Mutational analysis of an antibody Fv designed against a bacterial TUDOR domain protein

The target was a bacterial hypervirulence associated TUDOR domain-containing protein, or possibly a single domain of it. The modelled site was a largely acidic surface formed mostly by strands and their connecting loops.

Target sequence: MKDFSTNTEVRWNWGEGHATGYIREKFTDRVVRDIDGTEVVRDADEENPAYLVEQDDGQEVLKSASELEKAET

Starting Fv: VH: EVQLVESGGGLVQPGGSLRLSCAASGFTSDYPKVHWVRQAPGKGLEWVAAINRRRGIAYYADSVKGRFTISADTSKNTAYLQMNSLRAEDTAVYYCSRWESVIKDRVWGQGTLVTVSS VL: DIQMTQSPSSLSASVGDRVTITCRASQDIEFFLAWYQQKPGKAPKLLIYSATSLQSGVPSRFSGSRSGTDFTLTISSLQPEDFATYYCQQNGNLPYTFGQGTKVEIK

Backbone model:
């Protein structure tokens, strides 16, 4: 079970590589967020929570814990 | 009624400057991004710039980086596009746009024309 | 930057025809795709958001679909008021790039 604290840098698959950002908020129930005109849904629970993640450019994304890894240095 | 109104367009010489305004009214939600999109006469839509008003972070298309500056004044519900070192290829109708999450719509102004010509 | 390749550049069709316009993204953009209609002298009007969601007040003859990085706008039965130029736009990553547009002309 993956669990990330606020402000932890995480990464996920994007295109042929990865994107990164920082954990801002955790959800343990179904969550819907409107990301600049796109409705994103995650069916979160205690075993696979969802996170609001903010990239360096201020873009917000909504990702399940299963989609995320802690960013490696 | 949710509305965006652009102003500040006009005729300017190459190398000149112009400041566009995008005044917002009637928004129920406060989604932080405001976008500028332009359209040259007879051409397609081109994204130009955005600002995340909550973070104060701005983003620019490569074609305008270093010449254009987007900013916002939250107290006036207005975003600005400062355009410097203008070129003929900057001639376009400039639209601002913003997402309104309550009505689930992207609101656009009617645009303001910028003409860069000798 | 994410390239949006839109086709065709233009088409002519008769009232009642089924019209299909496609956009291909240069990378996976999930459902971060919008379709706009623009008539001469007017600002773009949102038709489809989240790749498949019909905007309120848009006729049900418009629909959007996604297969991987291929996105489709379909007009099931073309009407005279559908004469316009159509654009896709990705909004998954800045800059939010547009397709080059498809001009739809009614025969």
């Amino acid at each position: 079970m993956k669990d990330f604290s606020t402000n932890t840098e995480v990464r996920w698959n994007w295109g042929e590589g990865h994107a990164t950002g920082y954990i801002r908020e955790k959800f343990t129930d179904r969550v819907v967020r409107d990301i600049d005109g796109t409705e994103v849904v995650r069916d979160a629970d205690e075993e696979n929570p969802a996170y609001l993640v903010e990239q360096d450019d201020g873009q917000e994304v909504l990702k399940s814990a299963s989609e995320l890894e802690k960013a490696e240095t | 009624e949710v509305q965006l109104v652009e102003s500040g367009g006009g005729l300017v010489q190459p190398g000149g400057s112009l400041r566009l305004s995008c005044a917002a009214s009637g928004f129920t939600s406060d989604y932080p991004k405001v976008h500028w999109v332009r359209q040259a006469p007879g051409k397609g839509l081109e994204w130009v710039a955005a600002i995340n008003r909550r973070r104060g972070i701005a983003y620019y298309a490569d074609s305008v980086k270093g010449r254009f500056t987007i900013s916002a004044d939250t107290s006036k519900n207005t975003a600005y596009l400062q355009m410097n070192s203008l070129r003929a290829e900057d001639t376009a109708v400039y639209y601002c746009s913003r997402w309104e999450s309550v009505i689930k719509d992207r609101v656009w102004g009617q645009g303001t024309l910028v003409t860069v010509s000798s | 930057d994410i390239q949006m390749t839109q086709s065709p550049s233009s088409l002519s069709a008769s009232v009642g025809d089924r019209v299909t316009i496609t956009c291909r993204a240069s990378q996976d953009i999930e459902f971060f795709l919008a379709w706009y209609q623009q008539k001469p002298g007017k600002a773009p009007k949102l038709l489809i958001y989240s790749a498949t969601s019909l905007q309120s007040g848009v006729p049900s003859r418009f629909s959007g679909s996604r297969s991987g990085t291929d996105f489709t706008l379909t007009i099931s039965s073309l009407q005279p008021e559908d004469f316009a130029t159509y654009y896709c736009q990705q909004n998954g990553n800045l800059p939010y790039t547009f397709g080059q547009g498809t001009k739809v002309e009614i025969k």

All structures were computed, and the consequences of mutations were judged from a computed score for the interface, with nothing measured. Numbering is sequential along each chain. Antibody residues are marked HC (heavy chain) or LC (light chain), and unmarked residues belong to the target.

In the starting model, target D36 was surrounded by HC Y31, HC K33, HC H35, HC W99, HC R106, LC N91 and LC Y96. CDR-H2 lay along the target segment from E54 to E60, while the light chain reached W14 and the stretch from I35 to V40. Each variant was built on the best design so far, termed the current lead, and compared with it.

HC R106N with LC F31L ranked far lower than the starting design. The CDR-H3 arginine had formed a salt bridge with target D36 and a hydrogen bond to its backbone, whereas LC F31 only grazed T38. The variant could not be placed reliably on the target, but a shorter, neutral asparagine would be unable to preserve the charge pair.

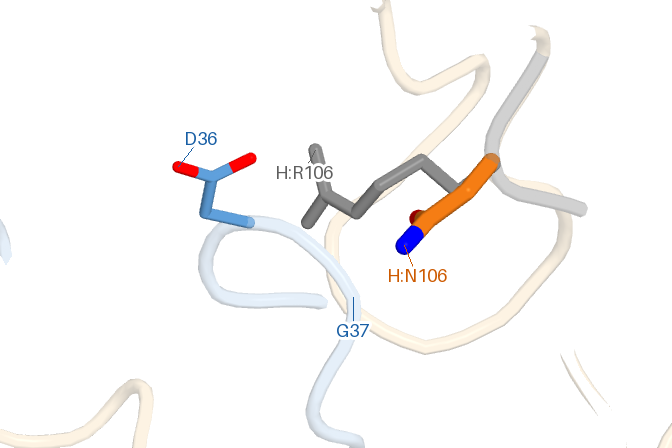
HC R106N laid onto the earlier pose near target D36 and G37, with the old side chain gray, the new one orange and target residues blue. Only one of the repeated predictions is pictured each time, with dashes for its possible hydrogen bonds; the discussion ignores those that don't recur across predictions.

HC A58G with LC F31L was predicted to bind more tightly and became the current lead. HC position 58, in CDR-H2, had no persistent target contact before or after, and the CDR-L1 leucine grazed T38 as phenylalanine had. These contacts did not explain the gain, although the tolerance of LC F31L here pointed to HC R106N as the likelier cause of the previous loss.

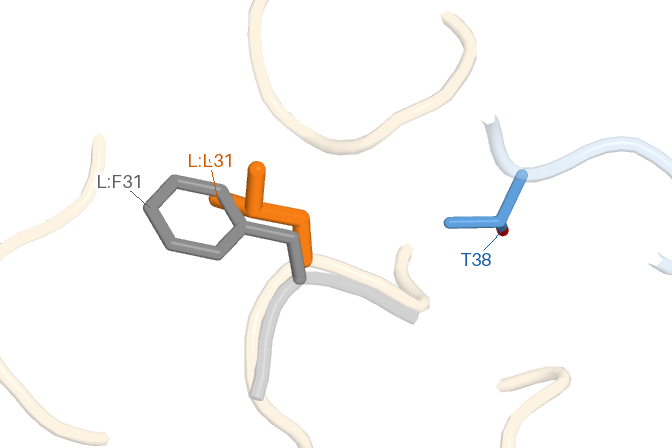
LC F31L beside target T38.

For HC H35R with LC Q27F, predicted binding was weaker. In CDR-H1, a hydrogen bond to target D36 became a salt bridge, while packing by the CDR-L1 residue moved from W14 and G15 to G15 and E16. Arginine may have been too bulky for the crowded surroundings of D36, or the lost W14 contact may have mattered.

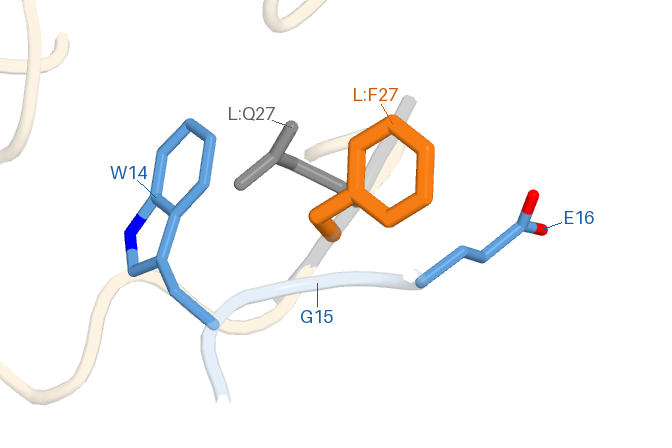
LC Q27F with target W14, G15 and E16.

HC W99V with LC G92N was inferior by the score. The CDR-H3 tryptophan had hydrogen-bonded to target D34 and lain against D34, D36 and G37, of which valine reached only D36. LC N92 added hydrogen bonds to W14 and, through its own backbone, Q59, but these apparently did not compensate for the missing indole ring.

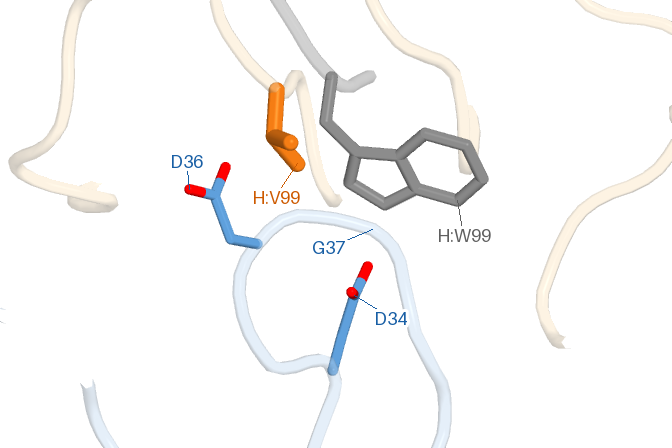
HC W99V with target D34, D36 and G37.

HC Y31F/K104R was expected to reduce affinity. Lacking the tyrosine hydroxyl, HC F31 still rested against target D36 but lost the hydrogen bond to its backbone, along with the I35 contact. HC R104 retained the salt bridge to E39, making the CDR-H1 mutation the more plausible, though unproven, cause.

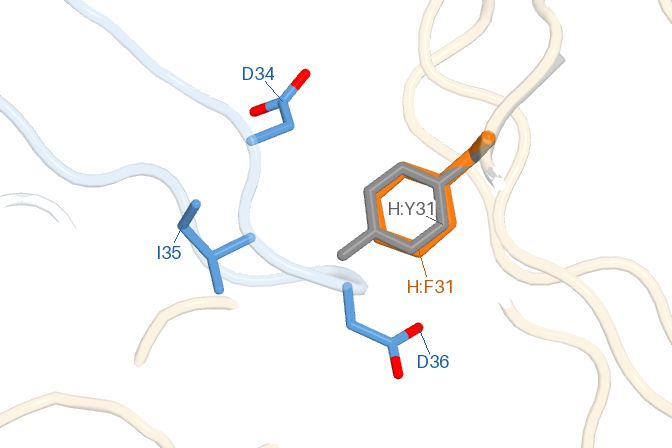
HC Y31F near target D34, I35 and D36.

Combining HC W99R with LC F32Y/G92T made predicted binding much weaker, and no dependable pose emerged. In the current lead, HC W99 covered target D34, D36 and G37, LC F32 contacted I35, T38 and V40, and LC G92 lay at the fringe of W14 and Q59. Altering both aromatic residues may have disrupted this packing, but the effects could not be separated.

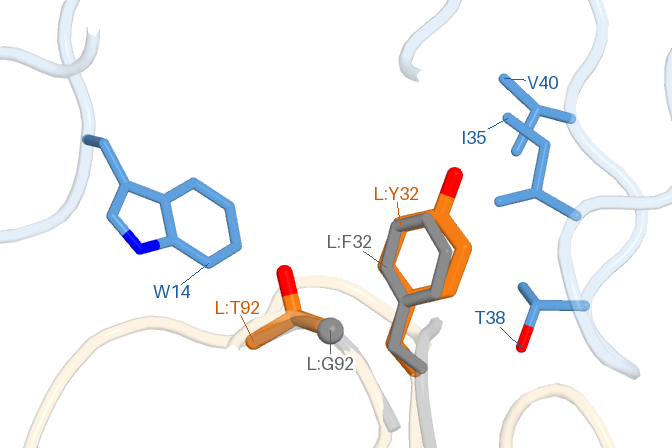
LC F32Y/G92T laid onto the earlier pose, with target W14, I35, T38 and V40.

The variant carrying HC N52Y and LC N93V ranked far lower. The tyrosine kept the hydrogen bond to the target G58 backbone, added one to that of Q59 and packed along D57 to Q59. However, HC Y59 lost its bond to the D57 backbone and HC W99 disengaged from D34, suggesting that the larger ring disturbed the wider interface. LC V93 still touched W14 but no longer hydrogen-bonded to it.

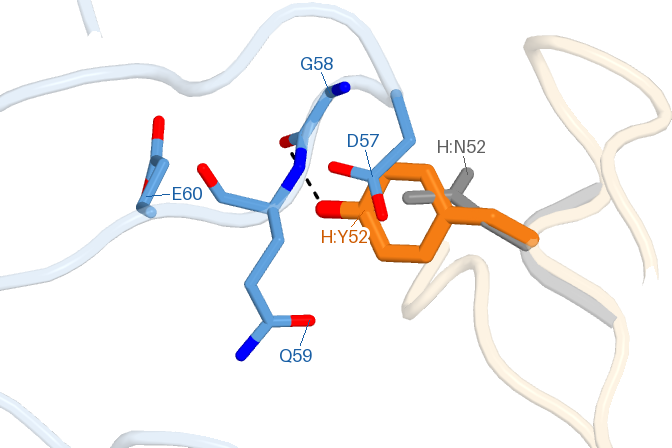
HC N52Y with target D57 to E60, the earlier binder laid onto the new pose.

LC F32I/Y49M/L94I was markedly inferior by the score, and its placement on the target was uncertain. Framework residue LC Y49 had only brushed target G37, and LC L94 had been similarly marginal at D57 and Q59. The likeliest liability was therefore LC F32I, which put a smaller, branched side chain where a flat ring had spanned I35, T38 and V40.

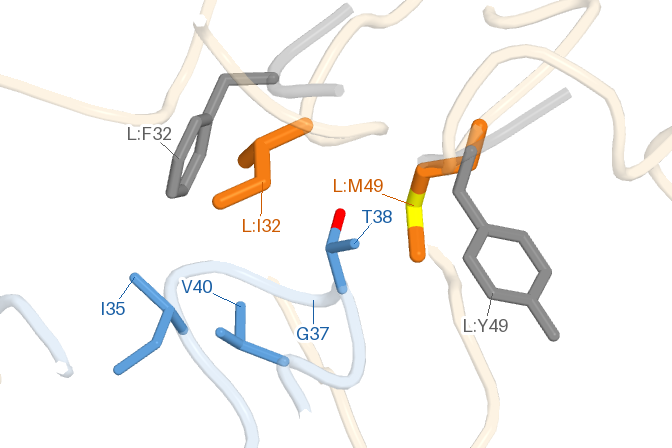
LC F32I/Y49M with target I35, G37, T38 and V40.

HC H35G/K104N was predicted to bind far more weakly. No reliable complex was obtained, so the new contacts were unknown. The mutations removed the histidine that hydrogen-bonded to target D36 and the positive charge paired with E39, presumably leaving the binder less complementary to these carboxylates.

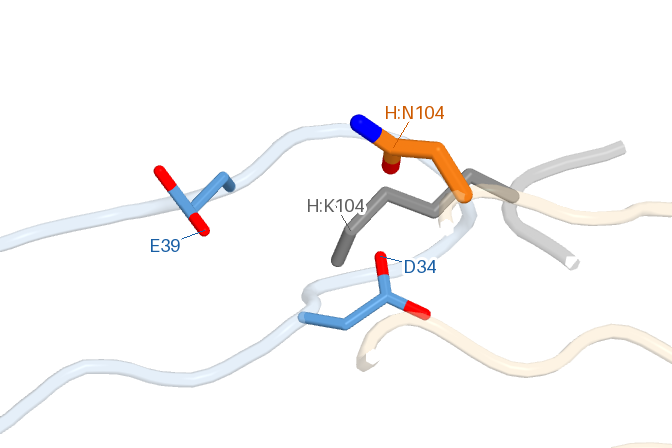
HC K104N near target D34 and E39.

HC Y31N/K33Y/R53L was predicted to bind far more tightly, and all three mutations were carried forward. HC N31 hydrogen-bonded to target D36 itself, where tyrosine had bonded to the backbone and touched I35. HC Y33 kept the lysine's packing against D36 but not its hydrogen bond to Q59, and HC position 53 made no sustained contact in either form. Elsewhere, HC S101 came to rest against D34 and LC L94 against Q59, while LC Y96 lost a bond to Q59. A better fit of CDR-H1 around D36 was a reasonable inference, although no single mutation could be credited.

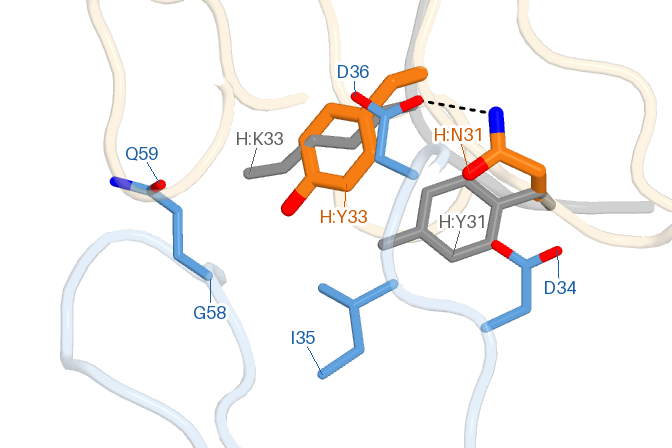
HC Y31N/K33Y with target D34, I35, D36, G58 and Q59.

LC Y49W/N91S ranked lower than this new lead. LC N91, in CDR-L3, had hydrogen-bonded to target T38 and the D36 backbone, and the shorter serine scarcely reached either. LC W49 made only glancing contact with G37 and E39. The lost bonds probably outweighed new packing between LC S50 and T38.

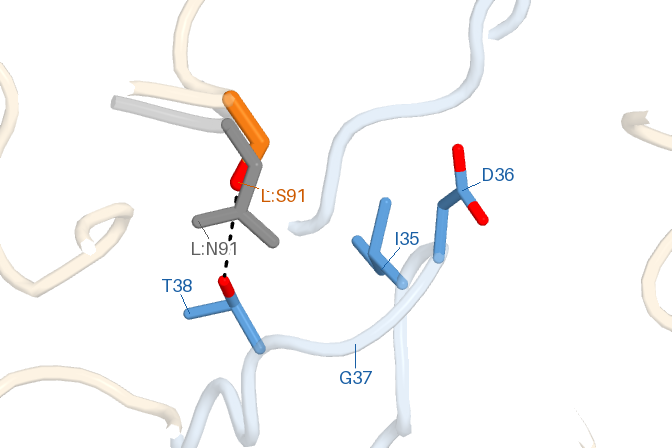
LC N91S beside target I35, D36, G37 and T38.

LC S50T/G92A was expected to enhance affinity and became the current lead. In CDR-L2, threonine preserved the serine's hydrogen bond to the target E39 backbone and, with its extra methyl group, also packed against T38 and E39. LC Y49 gained packing with E39 as well. LC A92 remained peripheral, near W14 and Q59, so the contacts suggested a closer fit around E39 without isolating either mutation.

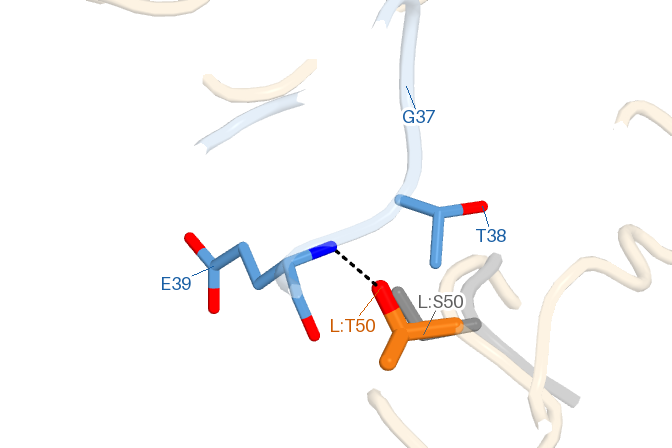
LC S50T beside target G37, T38 and E39.

HC N31T together with the reversion LC T50S gave weaker predicted binding. HC T31 lost both the hydrogen bond and the packing that asparagine had made with target D36. LC S50 held its bond to the E39 backbone, but its packing against T38 and E39 disappeared, as did that of LC Y49 against E39. Either loss could have contributed.

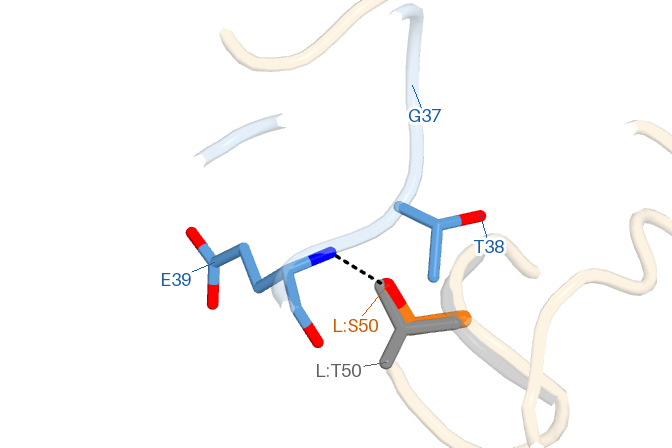
LC T50S beside target G37, T38 and E39.

LC F32L/N93T was far inferior by the score. LC T93 reproduced the asparagine's packing with target W14 and hydrogen bond to Q59, but LC L32 retained only T38, giving up I35 and V40. Nearby, LC T50 stopped packing against T38, and LC N91 exchanged its hydrogen bonds for simple packing with that residue. The phenylalanine thus appeared to support its neighbours as well as cover a hydrophobic patch.

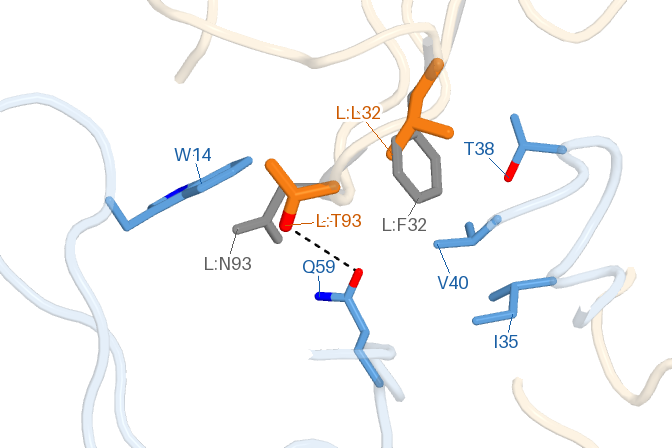
LC F32L/N93T with target W14, I35, T38, V40 and Q59.

HC K104R with LC F32N was expected to reduce affinity greatly. The pose shifted, leaving the small, polar LC N32 without a stable target contact and HC R104 without the salt bridge to E39. HC R55 and HC I57 also lost their packing against G58 and D57, respectively. Because HC R104 had kept the salt bridge in an earlier variant, removal of the aromatic ring was the more probable trigger.

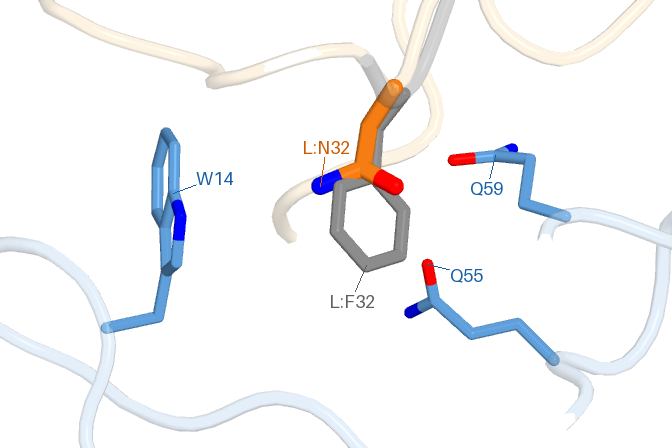
LC F32N with target W14, Q55 and Q59, the earlier binder laid onto the new pose.

With HC N52G and LC A92L, predicted binding was much weaker. Locally, only faint contacts were lost, with target G58 and W14, respectively. Further away, HC N31 released D36, and HC R55 left G58 and lay near the like-charged R24. The damage seemed indirect, perhaps arising from a more flexible CDR-H2 or from added bulk in CDR-L3.

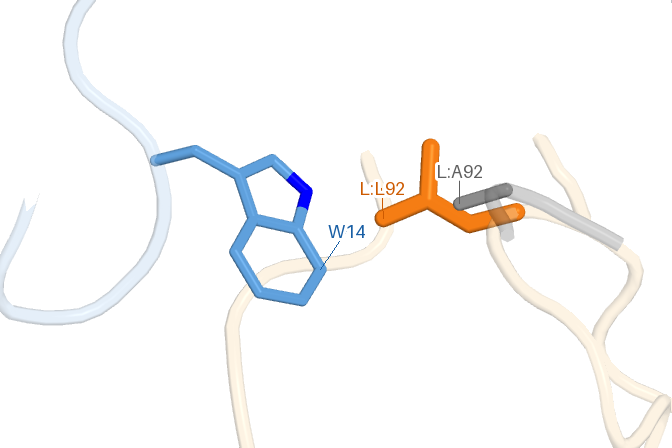
LC A92L near target W14.

HC N52D/S101G ranked far lower and yielded no trustworthy pose. HC N52 had lightly touched target G58, and HC S101 had packed against D34. Aspartate may have been repelled by the acidic residues around G58, while glycine removed a contacting side chain and may have loosened CDR-H3.

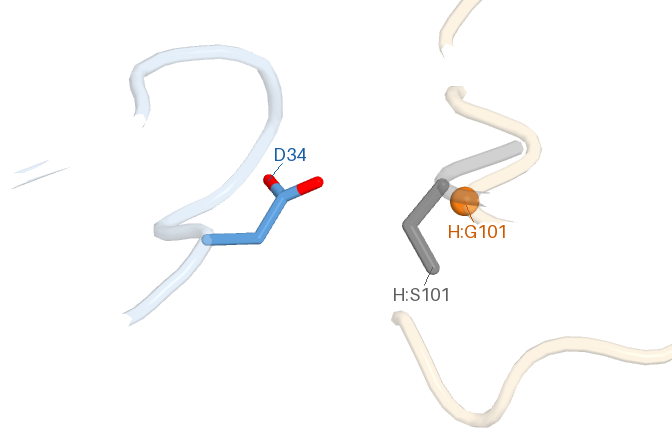
HC S101G laid onto the earlier pose, beside target D34.

The best design overall therefore carried HC Y31N/K33Y/R53L/A58G and LC F31L/S50T/G92A. It ranked far higher than the starting Fv, and its interface was predicted with confidence.

Final Fv: VH: EVQLVESGGGLVQPGGSLRLSCAASGFTSDNPYVHWVRQAPGKGLEWVAAINLRRGIGYYADSVKGRFTISADTSKNTAYLQMNSLRAEDTAVYYCSRWESVIKDRVWGQGTLVTVSS VL: DIQMTQSPSSLSASVGDRVTITCRASQDIELFLAWYQQKPGKAPKLLIYTATSLQSGVPSRFSGSRSGTDFTLTISSLQPEDFATYYCQQNANLPYTFGQGTKVEIK

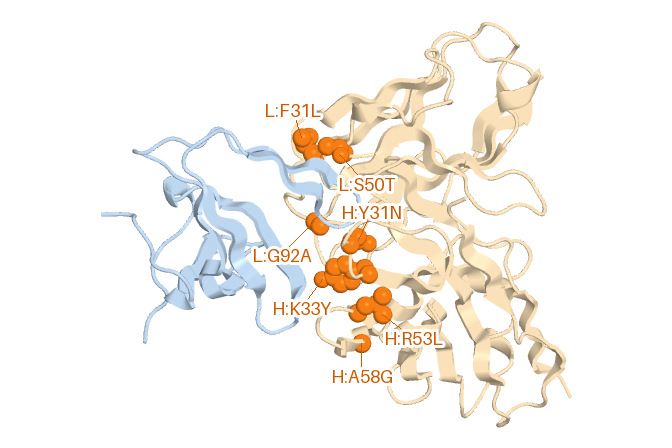
The final complex, with the target pale blue, the binder pale orange and side chains that differ from the start as orange spheres.

Taken together, the predictions favored a binder that enclosed target D36 with hydrogen-bonding side chains (HC N31, HC H35, LC N91 and LC Y96), a positive charge (HC R106) and aromatic rings (HC Y33 and HC W99). Beside this centre, they favored phenylalanine at LC 32 over I35, T38 and V40, and threonine at LC 50 against T38 and E39. Complementary charges lined the edges, with HC R54, HC R55 and HC K104 meeting E60, E54 and E39, and LC E30 meeting R42 and K63. HC I57 and HC Y59 covered D57, while LC Q27 and LC N93 lay against W14.

Since mutations were always tested in combination, preferences at single positions remained inferences. The predictions argued most consistently against replacing LC F32, even with tyrosine or an aliphatic residue, and against a bulky, acidic or glycine substitute for HC N52. They also disfavored replacing HC H35, HC W99, HC R106 or LC N91, and gaining peripheral contacts at the expense of the network around target D36.